Interface mutations in a nanobody designed against kinase-associated protein B

The target is kinase-associated protein B from Bacillales: MAELQVGEVVTGIYKTGKYIGEITEIRPQHYLVRVLAVIKHPMQGDLHSPKDADVLIFHERRALSFREQANIPKQMVKPFENEVPEYMESLKEAVAKMKTELAETASEWAEMSIKAMESLEKDYKF

The starting nanobody, numbered sequentially along its chain, is: EVQLLESGGGEVQPGGSLRLSCAASGSNFEFSLMSWYRQAPGKQREWVSTIFDEESPAYAESVKGRFTISRDNAKNTLYLQMSSLRAEDTAVYYCARLKDDYDDDGGEYYYWGQGTLVTVKP

A model of the two together, with the target as the first chain:
């Protein structure tokens, strides 16, 4: 709706992840947002093709790192008025929530996604 | 491969209501960001509404309070409930799904449907 300001704490959706961050720059169509916490972990794999090669191109996607900046379309940014959680705790919680949701989804994609999340957990060093 | 098919367009009187639907193909629909855009004759395509999760719908100021975006993840379907329609709402309405990976500096961010025409008679 209204233009947000540099320094405001916001939620932003970047690709398939959702983050809490701080606006560091206002651009014509985007805000540059510095990540402070993770609300939703990015979706794993974007390919659900009937082709046999889908497994070979199943992409692992990391969450944005603490203080990493992302260029987020303005319509995907909203003010955030609650306390900002600590980054590593928010990442752990977002990973756990996604794994729970995937386990409740009865599909081949969900099974492959859980394997990708388990691989990412090693990289995150929980 | 993502395919999007809009339906539900038609003619309506001012003050009337329509519900648009978008049937989406592909897995992982429930995790996707979905949007509605519209394009009136002679104008640029404009953003109408976005939904990512049930707690974060967003709307263009011109439609806020009159349009409601929703989704049914079991049916892989996106909806736009339009009420209190006005002549300026006349446009082709497009369903859009945000790509899982795109270049930040440009390029196409969305997969697009073919569109459905909404006409609000004066």
């Amino acid at each position: 709706m209204a233009e947000l300001q540099v320094g405001e704490v916001v939620t932003g959706i970047y690709k398939t992840g959702k983050y809490i961050g701080e606006i560091t720059e206002i651009r014509p169509q985007h805000y540059l947002v510095r990540v402070l916490a993770v609300i939703k972990h990015p979706m794993q794999g974007d390919l659900h093709s009937p082709k046999d090669a889908d497994v070979l191109i199943f992409h692992e996607r990391r969450a944005l790192s603490f203080r990493e900046q992302a260029n987020i379309p303005k319509q995907m940014v909203k003010p955030f008025e609650n306390e900002v959680p600590e980054y590593m705790e928010s990442l752990k919680e977002a990973v756990a929530k996604m794994k729970t949701e995937l386990a409740e989804t009865a599909s081949e994609w969900a099974e492959m996604s859980i394997k990708a999340m388990e691989s990412l957990e090693k990289d995150y060093k929980f | 491969e993502v395919q999007l098919l809009e339906s539900g367009g038609g003619e309506v009187q001012p003050g009337g209501s329509l519900r648009l639907s978008c049937a989406a193909s592909g897995s992982n629909f429930e995790f996707s960001l979905m949007s509605w855009y519209r394009q009136a004759p002679g104008k640029q395509r404009e953003w109408v509404s976005t939904i990512f999760d049930e707690e974060s719908p967003a709307y263009a100021e011109s439609v806020k309070g009159r349009f409601t975006i929703s989704r049914d993840n079991a049916k892989n379907t996106l909806y736009l409930q339009m009420s209190s329609l006005r002549a300026e709402d006349t446009a082709v309405y497009y369903c859009a799904r945000l790509k899982d990976d795109y270049d930040d500096d440009g390029g196409e961010y969305y997969y697009w449907g073919q569109g459905t025409l909404v006409t609000v008679k004066p």

Nothing here is measured in the laboratory: the structures are predicted, and each effect is judged by computation from the modelled interface.

(1) The mutant combining Asn28Trp, Phe52Ala and Asp100Gln scores below the starting design, which remains the incumbent. In the incumbent, Asn28 rests against target Met43 and Trp109, Phe52 against target Ile13, Lys18 and Lys40, and Asp100 against target Thr16 and Met43. The mutant cannot be placed reliably, but alanine probably gives up much of the packing that the phenyl ring provides.

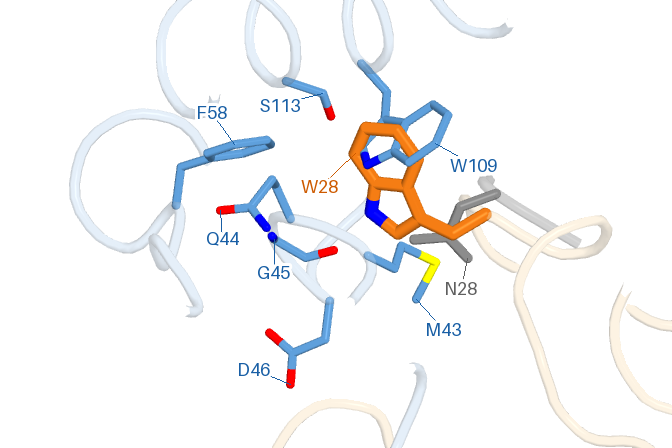
Asn28Trp, overlaid on the incumbent's pose near target Met43 and Trp109, with the old side chain gray, the new one orange and target residues blue. Only one of the repeated predictions is pictured each time, with dashes for its possible hydrogen bonds; the text goes by what most predictions agree on, which may be fewer bonds.

(2) With Leu98Glu, Asp100Gln and Asp104Ile, computed binding goes down. The incumbent's Leu98 lies against target Lys15 and Met76, and its Asp104 hydrogen-bonds to target Tyr14. No dependable complex is obtained. Glutamine should relieve the repulsion between binder Asp100 and target Asp46, but charging a nonpolar contact and removing a hydrogen-bonding group may outweigh that relief.

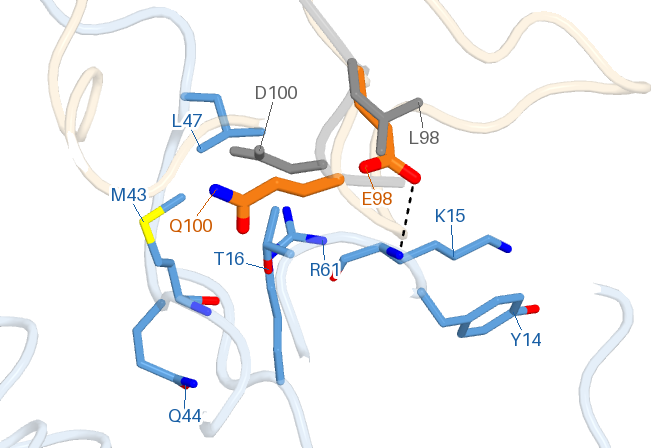
Asp100Gln and Leu98Glu, with target Lys15, Thr16, Met43 and Arg61.

(3) Asn28Gly, Phe52Leu and Lys99Arg together come out far ahead in the prediction, and all are carried forward. Leu52 keeps the contacts with target Ile13 and Lys40 and exchanges Lys18 for Thr16, while Gly28 and Arg99 only graze the target. The binder shifts, so that its Glu30 hydrogen-bonds to target Thr105 and its Thr50 meets target Met76, although its Leu33, Ser56 and Leu98 give up contacts. Smaller residues at 28 and 52 may let the whole binding face settle better.

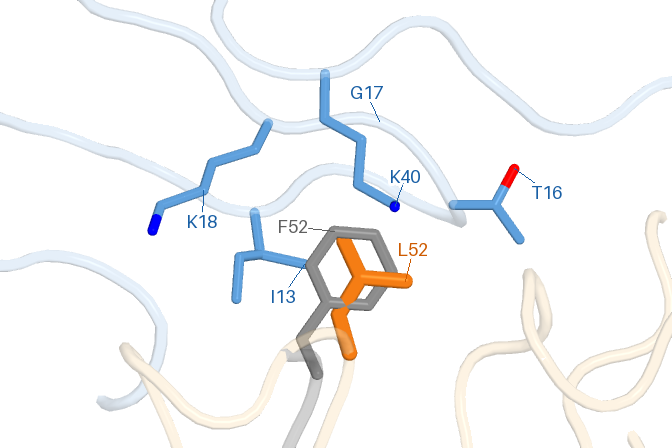
Phe52Leu, with target Ile13, Thr16, Lys18 and Lys40.

(4) Phe31Trp, Thr50Trp and Asp100Trp are predicted to be strongly deleterious in combination. The incumbent's Phe31 sits among target Met43, Met98, Glu101, Leu102 and Trp109, and tryptophan there no longer reaches Met98. Trp50 and Trp100 find new packing, but the binder moves, and the salt bridges from its Asp100 and Asp53 to target Arg61 and Lys18, respectively, disappear. Added bulk seems a poor exchange for fit and charge pairing.

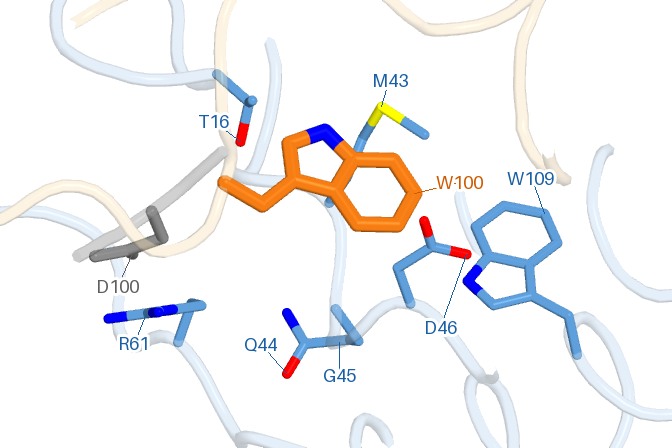
Asp100Trp, with target Thr16, Met43, Asp46 and Arg61.

(5) Predicted binding is greatly reduced by Phe31Tyr with Tyr111Lys. The mutant has no trustworthy placement, so any explanation rests on the incumbent. Tyrosine would bring a hydroxyl into the largely nonpolar pocket around binder Phe31. Lysine would replace a tyrosine that hydrogen-bonds to target Asp46, and a complementary charge need not reproduce that geometry.

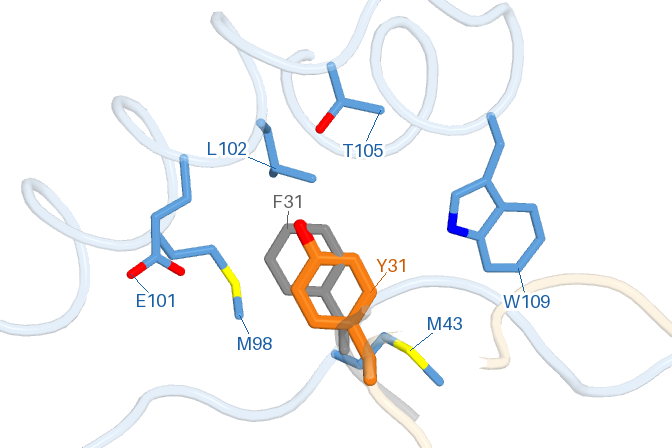
Phe31Tyr, with target Met43, Met98, Leu102 and Trp109.

(6) The mutant carrying Phe31His, Leu33Asn and Asp53Gln scores far below the incumbent. Its binding mode is unresolved. Histidine is probably too polar for the pocket lined by target Met98 and Leu102, and neutral glutamine cannot keep the salt bridge to target Lys18. Binder Leu33 makes only marginal contact beforehand, so its part is unclear.

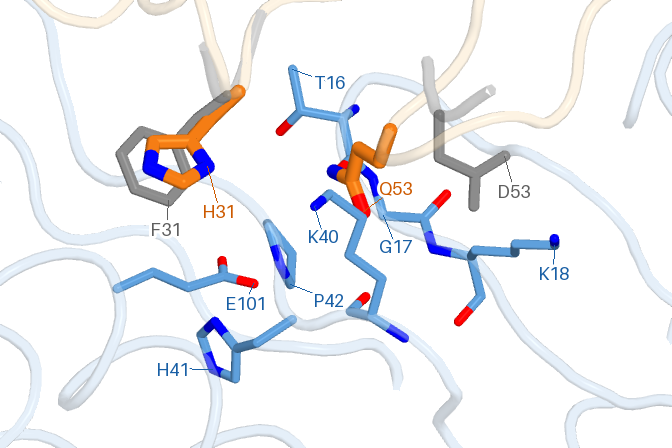
Phe31His and Asp53Gln, overlaid on the incumbent's pose, with target Lys18, Lys40 and Glu101.

(7) Computed binding goes down sharply with Leu52Ser and Leu98Lys. No reliable arrangement emerges, but both leucines supply packing in the incumbent. Serine is likely too small and polar to cover target Ile13, Thr16 and Lys40, while lysine at 98 would put a positive charge beside target Lys15.

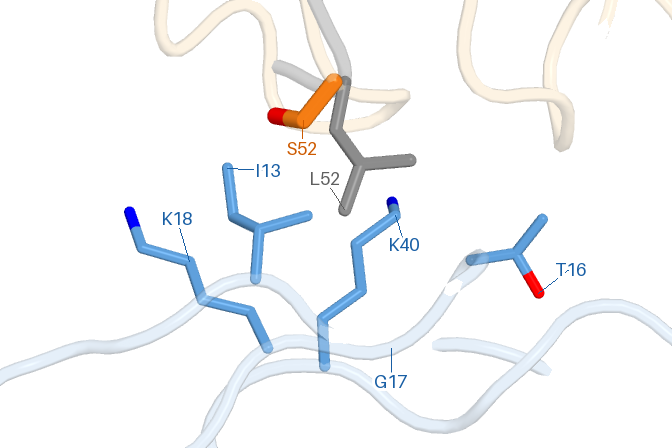
Leu52Ser, overlaid on the incumbent's pose, with target Ile13, Thr16 and Lys40.

(8) Glu30Thr paired with Ala58Asp comes out far behind in the prediction. The shorter threonine may fail to reach target Thr105, the hydrogen-bond partner of Glu30. Aspartate would introduce a charge, costly to shield from water, where Ala58 lies against target Gln75. Both readings are tentative because the mutant's position is uncertain.

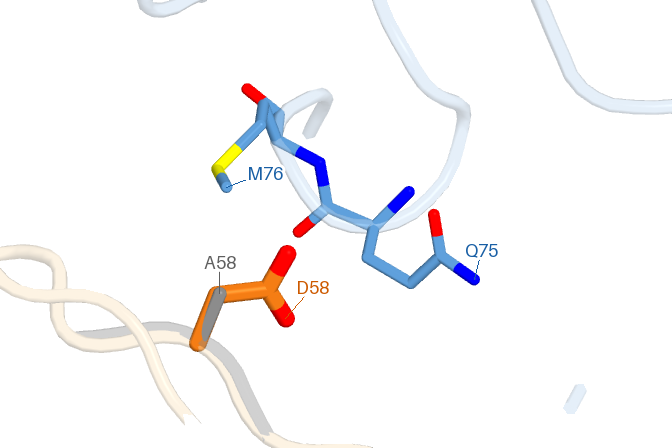
Ala58Asp, overlaid on the incumbent's pose, with target Gln75 and Met76.

(9) For Ser32His, Ala58Leu and Tyr59Arg, predicted binding is much reduced. In the incumbent, Ser32 brushes target Met43, Ala58 meets target Gln75, and Tyr59 has no consistent partner. Larger side chains at 32 and 58 may crowd the interface, but without a credible model of this complex the cause stays open.

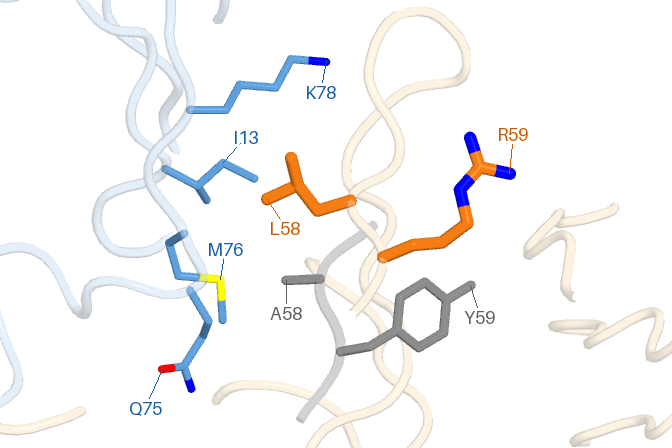
Ala58Leu and Tyr59Arg, with target Ile13, Gln75, Met76 and Lys78.

(10) Glu30Arg with Tyr102Gly is predicted to be beneficial, and this mutant becomes the incumbent. Position 30 trades its hydrogen bond to target Thr105 for a salt bridge to Glu104, so a positive charge appears to suit this acidic stretch of helix. Gly102 gives up the tyrosine's packing against target His59, yet binder Arg99 now meets target His48 and binder Asp104 pairs with target Arg61. Glycine may give the CDR3 loop freedom to rearrange.

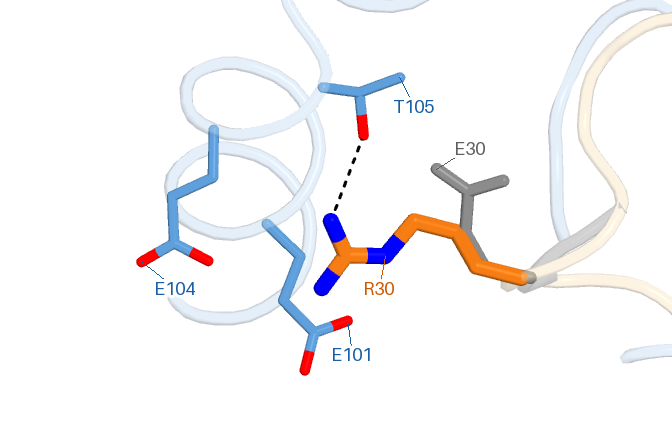
Glu30Arg, with target Glu101, Glu104 and Thr105.

(11) The combination of Phe31Val and Asp53Lys scores far below the incumbent. Although its contacts cannot be assigned with confidence, valine would be expected to underfill the pocket between target Met43 and Leu102. The charge reversal at 53 would also turn a salt bridge with target Lys18 into a repulsion.

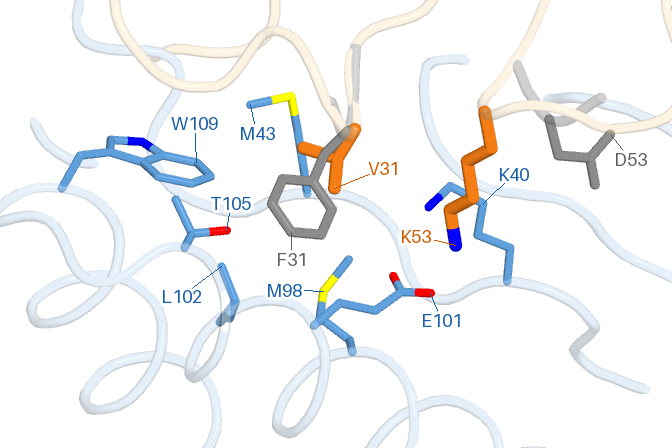
Phe31Val and Asp53Lys, overlaid on the incumbent's pose, with target Lys40, Met43, Leu102 and Trp109.

(12) When Leu52Asn accompanies Arg97Tyr, computed binding drops steeply. The prediction settles on no convincing orientation. Asparagine is close to leucine in size but would present a polar amide to target Ile13, and tyrosine lacks the charge with which binder Arg97 pairs with target Asp46. Either loss could account for the result.

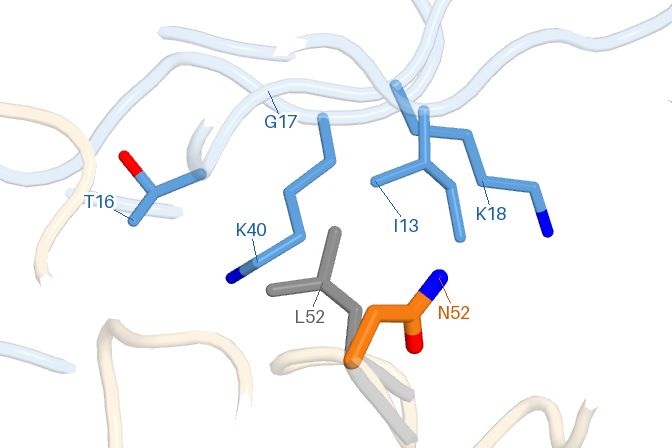
Leu52Asn, overlaid on the incumbent's pose, with target Ile13, Thr16 and Lys40.

(13) Phe31Tyr, Leu98Asp and Glu108Leu together fall far behind in the prediction. The complex is poorly defined, and binder Glu108 only skims target Pro73 beforehand. A hydroxyl in the pocket at 31 is again a plausible cost. Aspartate at 98 could attract target Lys15, but would sacrifice the leucine's nonpolar contact with it.

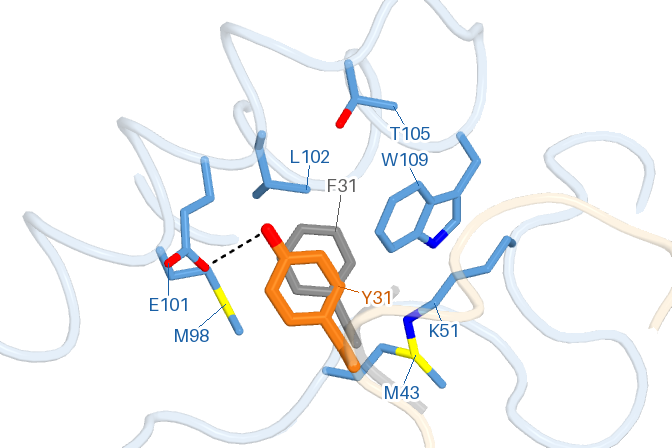
Phe31Tyr, with target Met43, Met98, Glu101, Leu102 and Trp109.

(14) With Glu54Pro, Pro57Thr and Glu108Tyr, computed binding goes up, and the three mutations are retained. Tyr108 lies against target Lys15 and Pro73 and hydrogen-bonds to the Lys15 backbone, where glutamate hardly made contact. Thr57 preserves a backbone hydrogen bond to target Lys78, and position 54 still has no stable partner. Binder Asp100 gains contacts with target Gly45 and Asp46, while the salt bridges from binder Asp53 to target Lys18 and binder Asp104 to target Arg61 lapse. The tyrosine offers the most visible explanation, though its effect is not isolated.

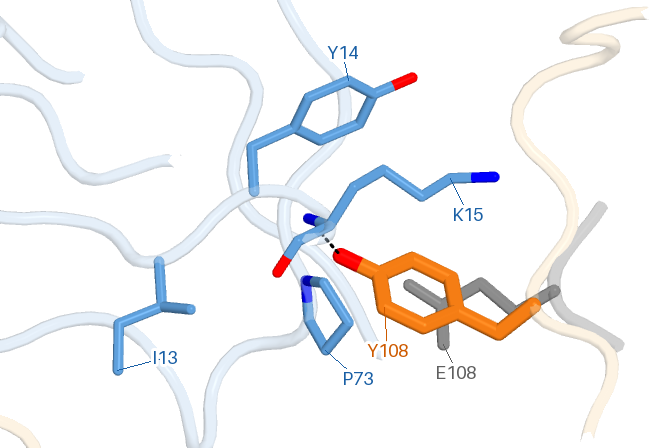
Glu108Tyr, with target Ile13, Tyr14, Lys15 and Pro73.

(15) The set Ser27Arg, Leu52Ile and Asp53Tyr is predicted to be highly deleterious. In the incumbent, Ser27 rests on target Trp109 and Asp53 now pairs with target Lys40. Arginine may crowd the first contact, tyrosine cannot keep the second as a salt bridge, and isoleucine branches closer to the backbone than leucine, which may alter its fit. No secure model is available to separate these possibilities.

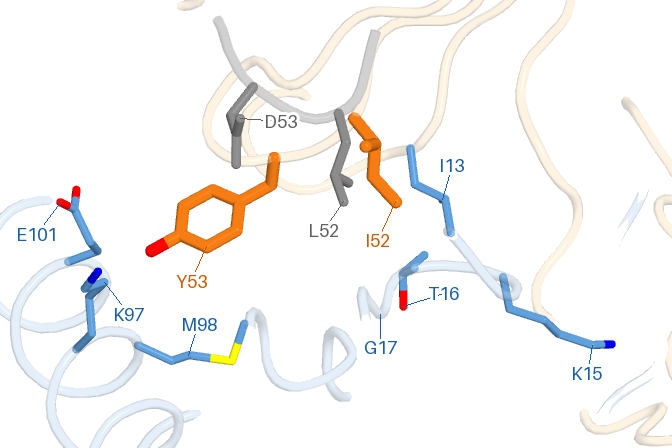
Leu52Ile and Asp53Tyr, with target Ile13, Thr16, Met98 and Glu101.

(16) Arg30Glu with Leu52Tyr greatly reduces predicted binding. Position 30 returns to its hydrogen bond with target Thr105, losing the salt bridge to Glu104 and the packing against Glu101. Tyr52 keeps the leucine's partners and adds target Lys18 and a hydrogen bond to the Thr16 backbone, but binder Trp47, Ser56 and Asp100 lose packing, and binder Glu1 approaches the like-charged target Asp54. The local gains appear to come at the expense of the wider interface.

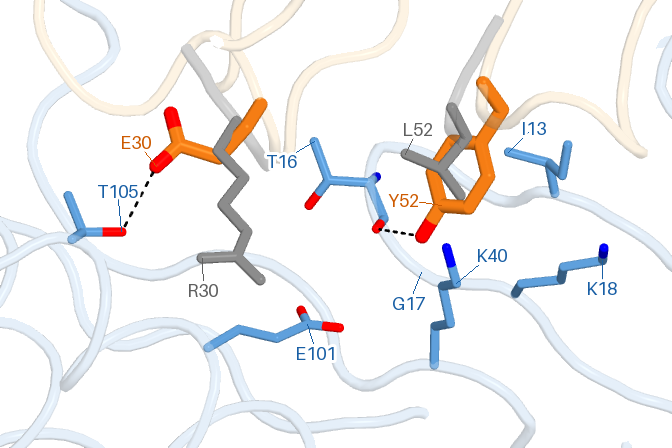
Leu52Tyr and Arg30Glu, with target Ile13, Thr16, Lys18, Glu101 and Thr105.

(17) A mutant bearing Gly28Tyr and Leu52Trp scores far below the incumbent. Tyr28 reaches target Leu47 and Trp109, and Trp52 touches the same residues as leucine. The binder shifts, however, separating its Ser27, Phe31 and Trp47 from target Trp109, Met98 and Met76, respectively. As in mutant 3, size at 28 and 52 seems to influence how the whole face is seated.

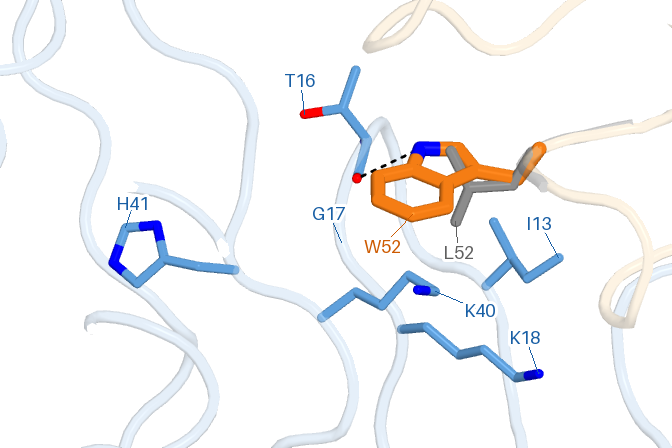
Leu52Trp, with target Ile13, Thr16 and Lys40.

(18) Computed binding goes far down with Phe31Ala, Leu98Ile and Asp103Phe. Ala31 still touches target Met43 and Trp109 but loses Met98, Glu101 and Leu102, and binder Arg30 and Asp100 also shed contacts. Ile98 keeps the packing against target Lys15, and position 103 has little contact before or after. The emptied pocket is therefore the likeliest cause, although it is not tested alone.

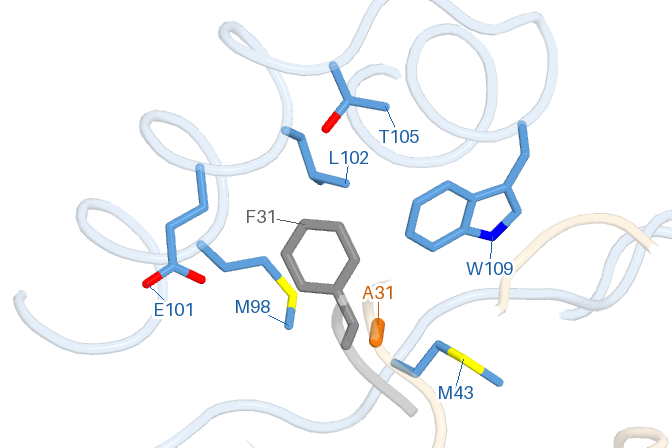
Phe31Ala, with target Met43, Met98, Glu101, Leu102 and Trp109.

The best design overall is mutant 14, whose predicted binding is far above that of the start and whose interface is modelled with confidence. It carries Asn28Gly, Glu30Arg, Phe52Leu, Glu54Pro, Pro57Thr, Lys99Arg, Tyr102Gly and Glu108Tyr: EVQLLESGGGEVQPGGSLRLSCAASGSGFRFSLMSWYRQAPGKQREWVSTILDPESTAYAESVKGRFTISRDNAKNTLYLQMSSLRAEDTAVYYCARLRDDGDDDGGYYYYWGQGTLVTVKP

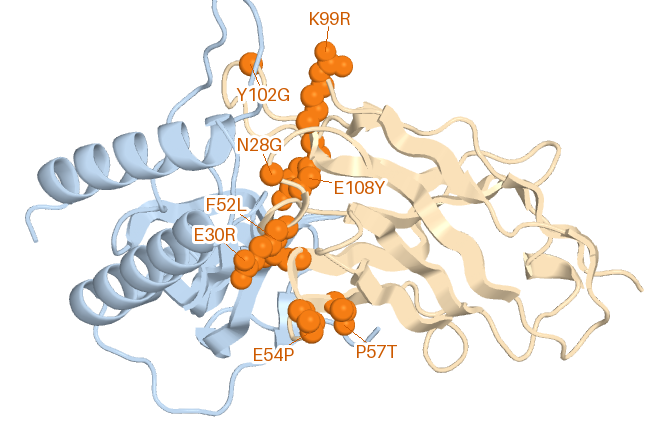
The final complex, with the target pale blue, the binder pale orange and the side chains that differ from the start as orange spheres.

Because every mutant combines mutations, preferences at single positions are inferences. In CDR1, the predictions favor phenylalanine at 31, filling the target pocket of Met43, Met98, Glu101, Leu102 and Trp109, with small residues at 27 and 28 and arginine at 30 facing target Glu104. In CDR2, they favor leucine at 52 against target Ile13, Thr16 and Lys40, an acidic residue at 53 beside the target lysines, and a small side chain at 58. In CDR3, they favor Arg97 and Tyr111 directed at target Asp46, Asp100 paired with target Arg61, a flexible glycine at 102, and Leu98 and Tyr108 packed around target Lys15.

The predictions disfavor making 31 or 52 smaller, bulkier or more polar, placing a charge at 98, and removing the complementary charges at 30, 53, 97 and 100. They also argue against large aromatic residues that gain local contacts while displacing the rest of the binding face.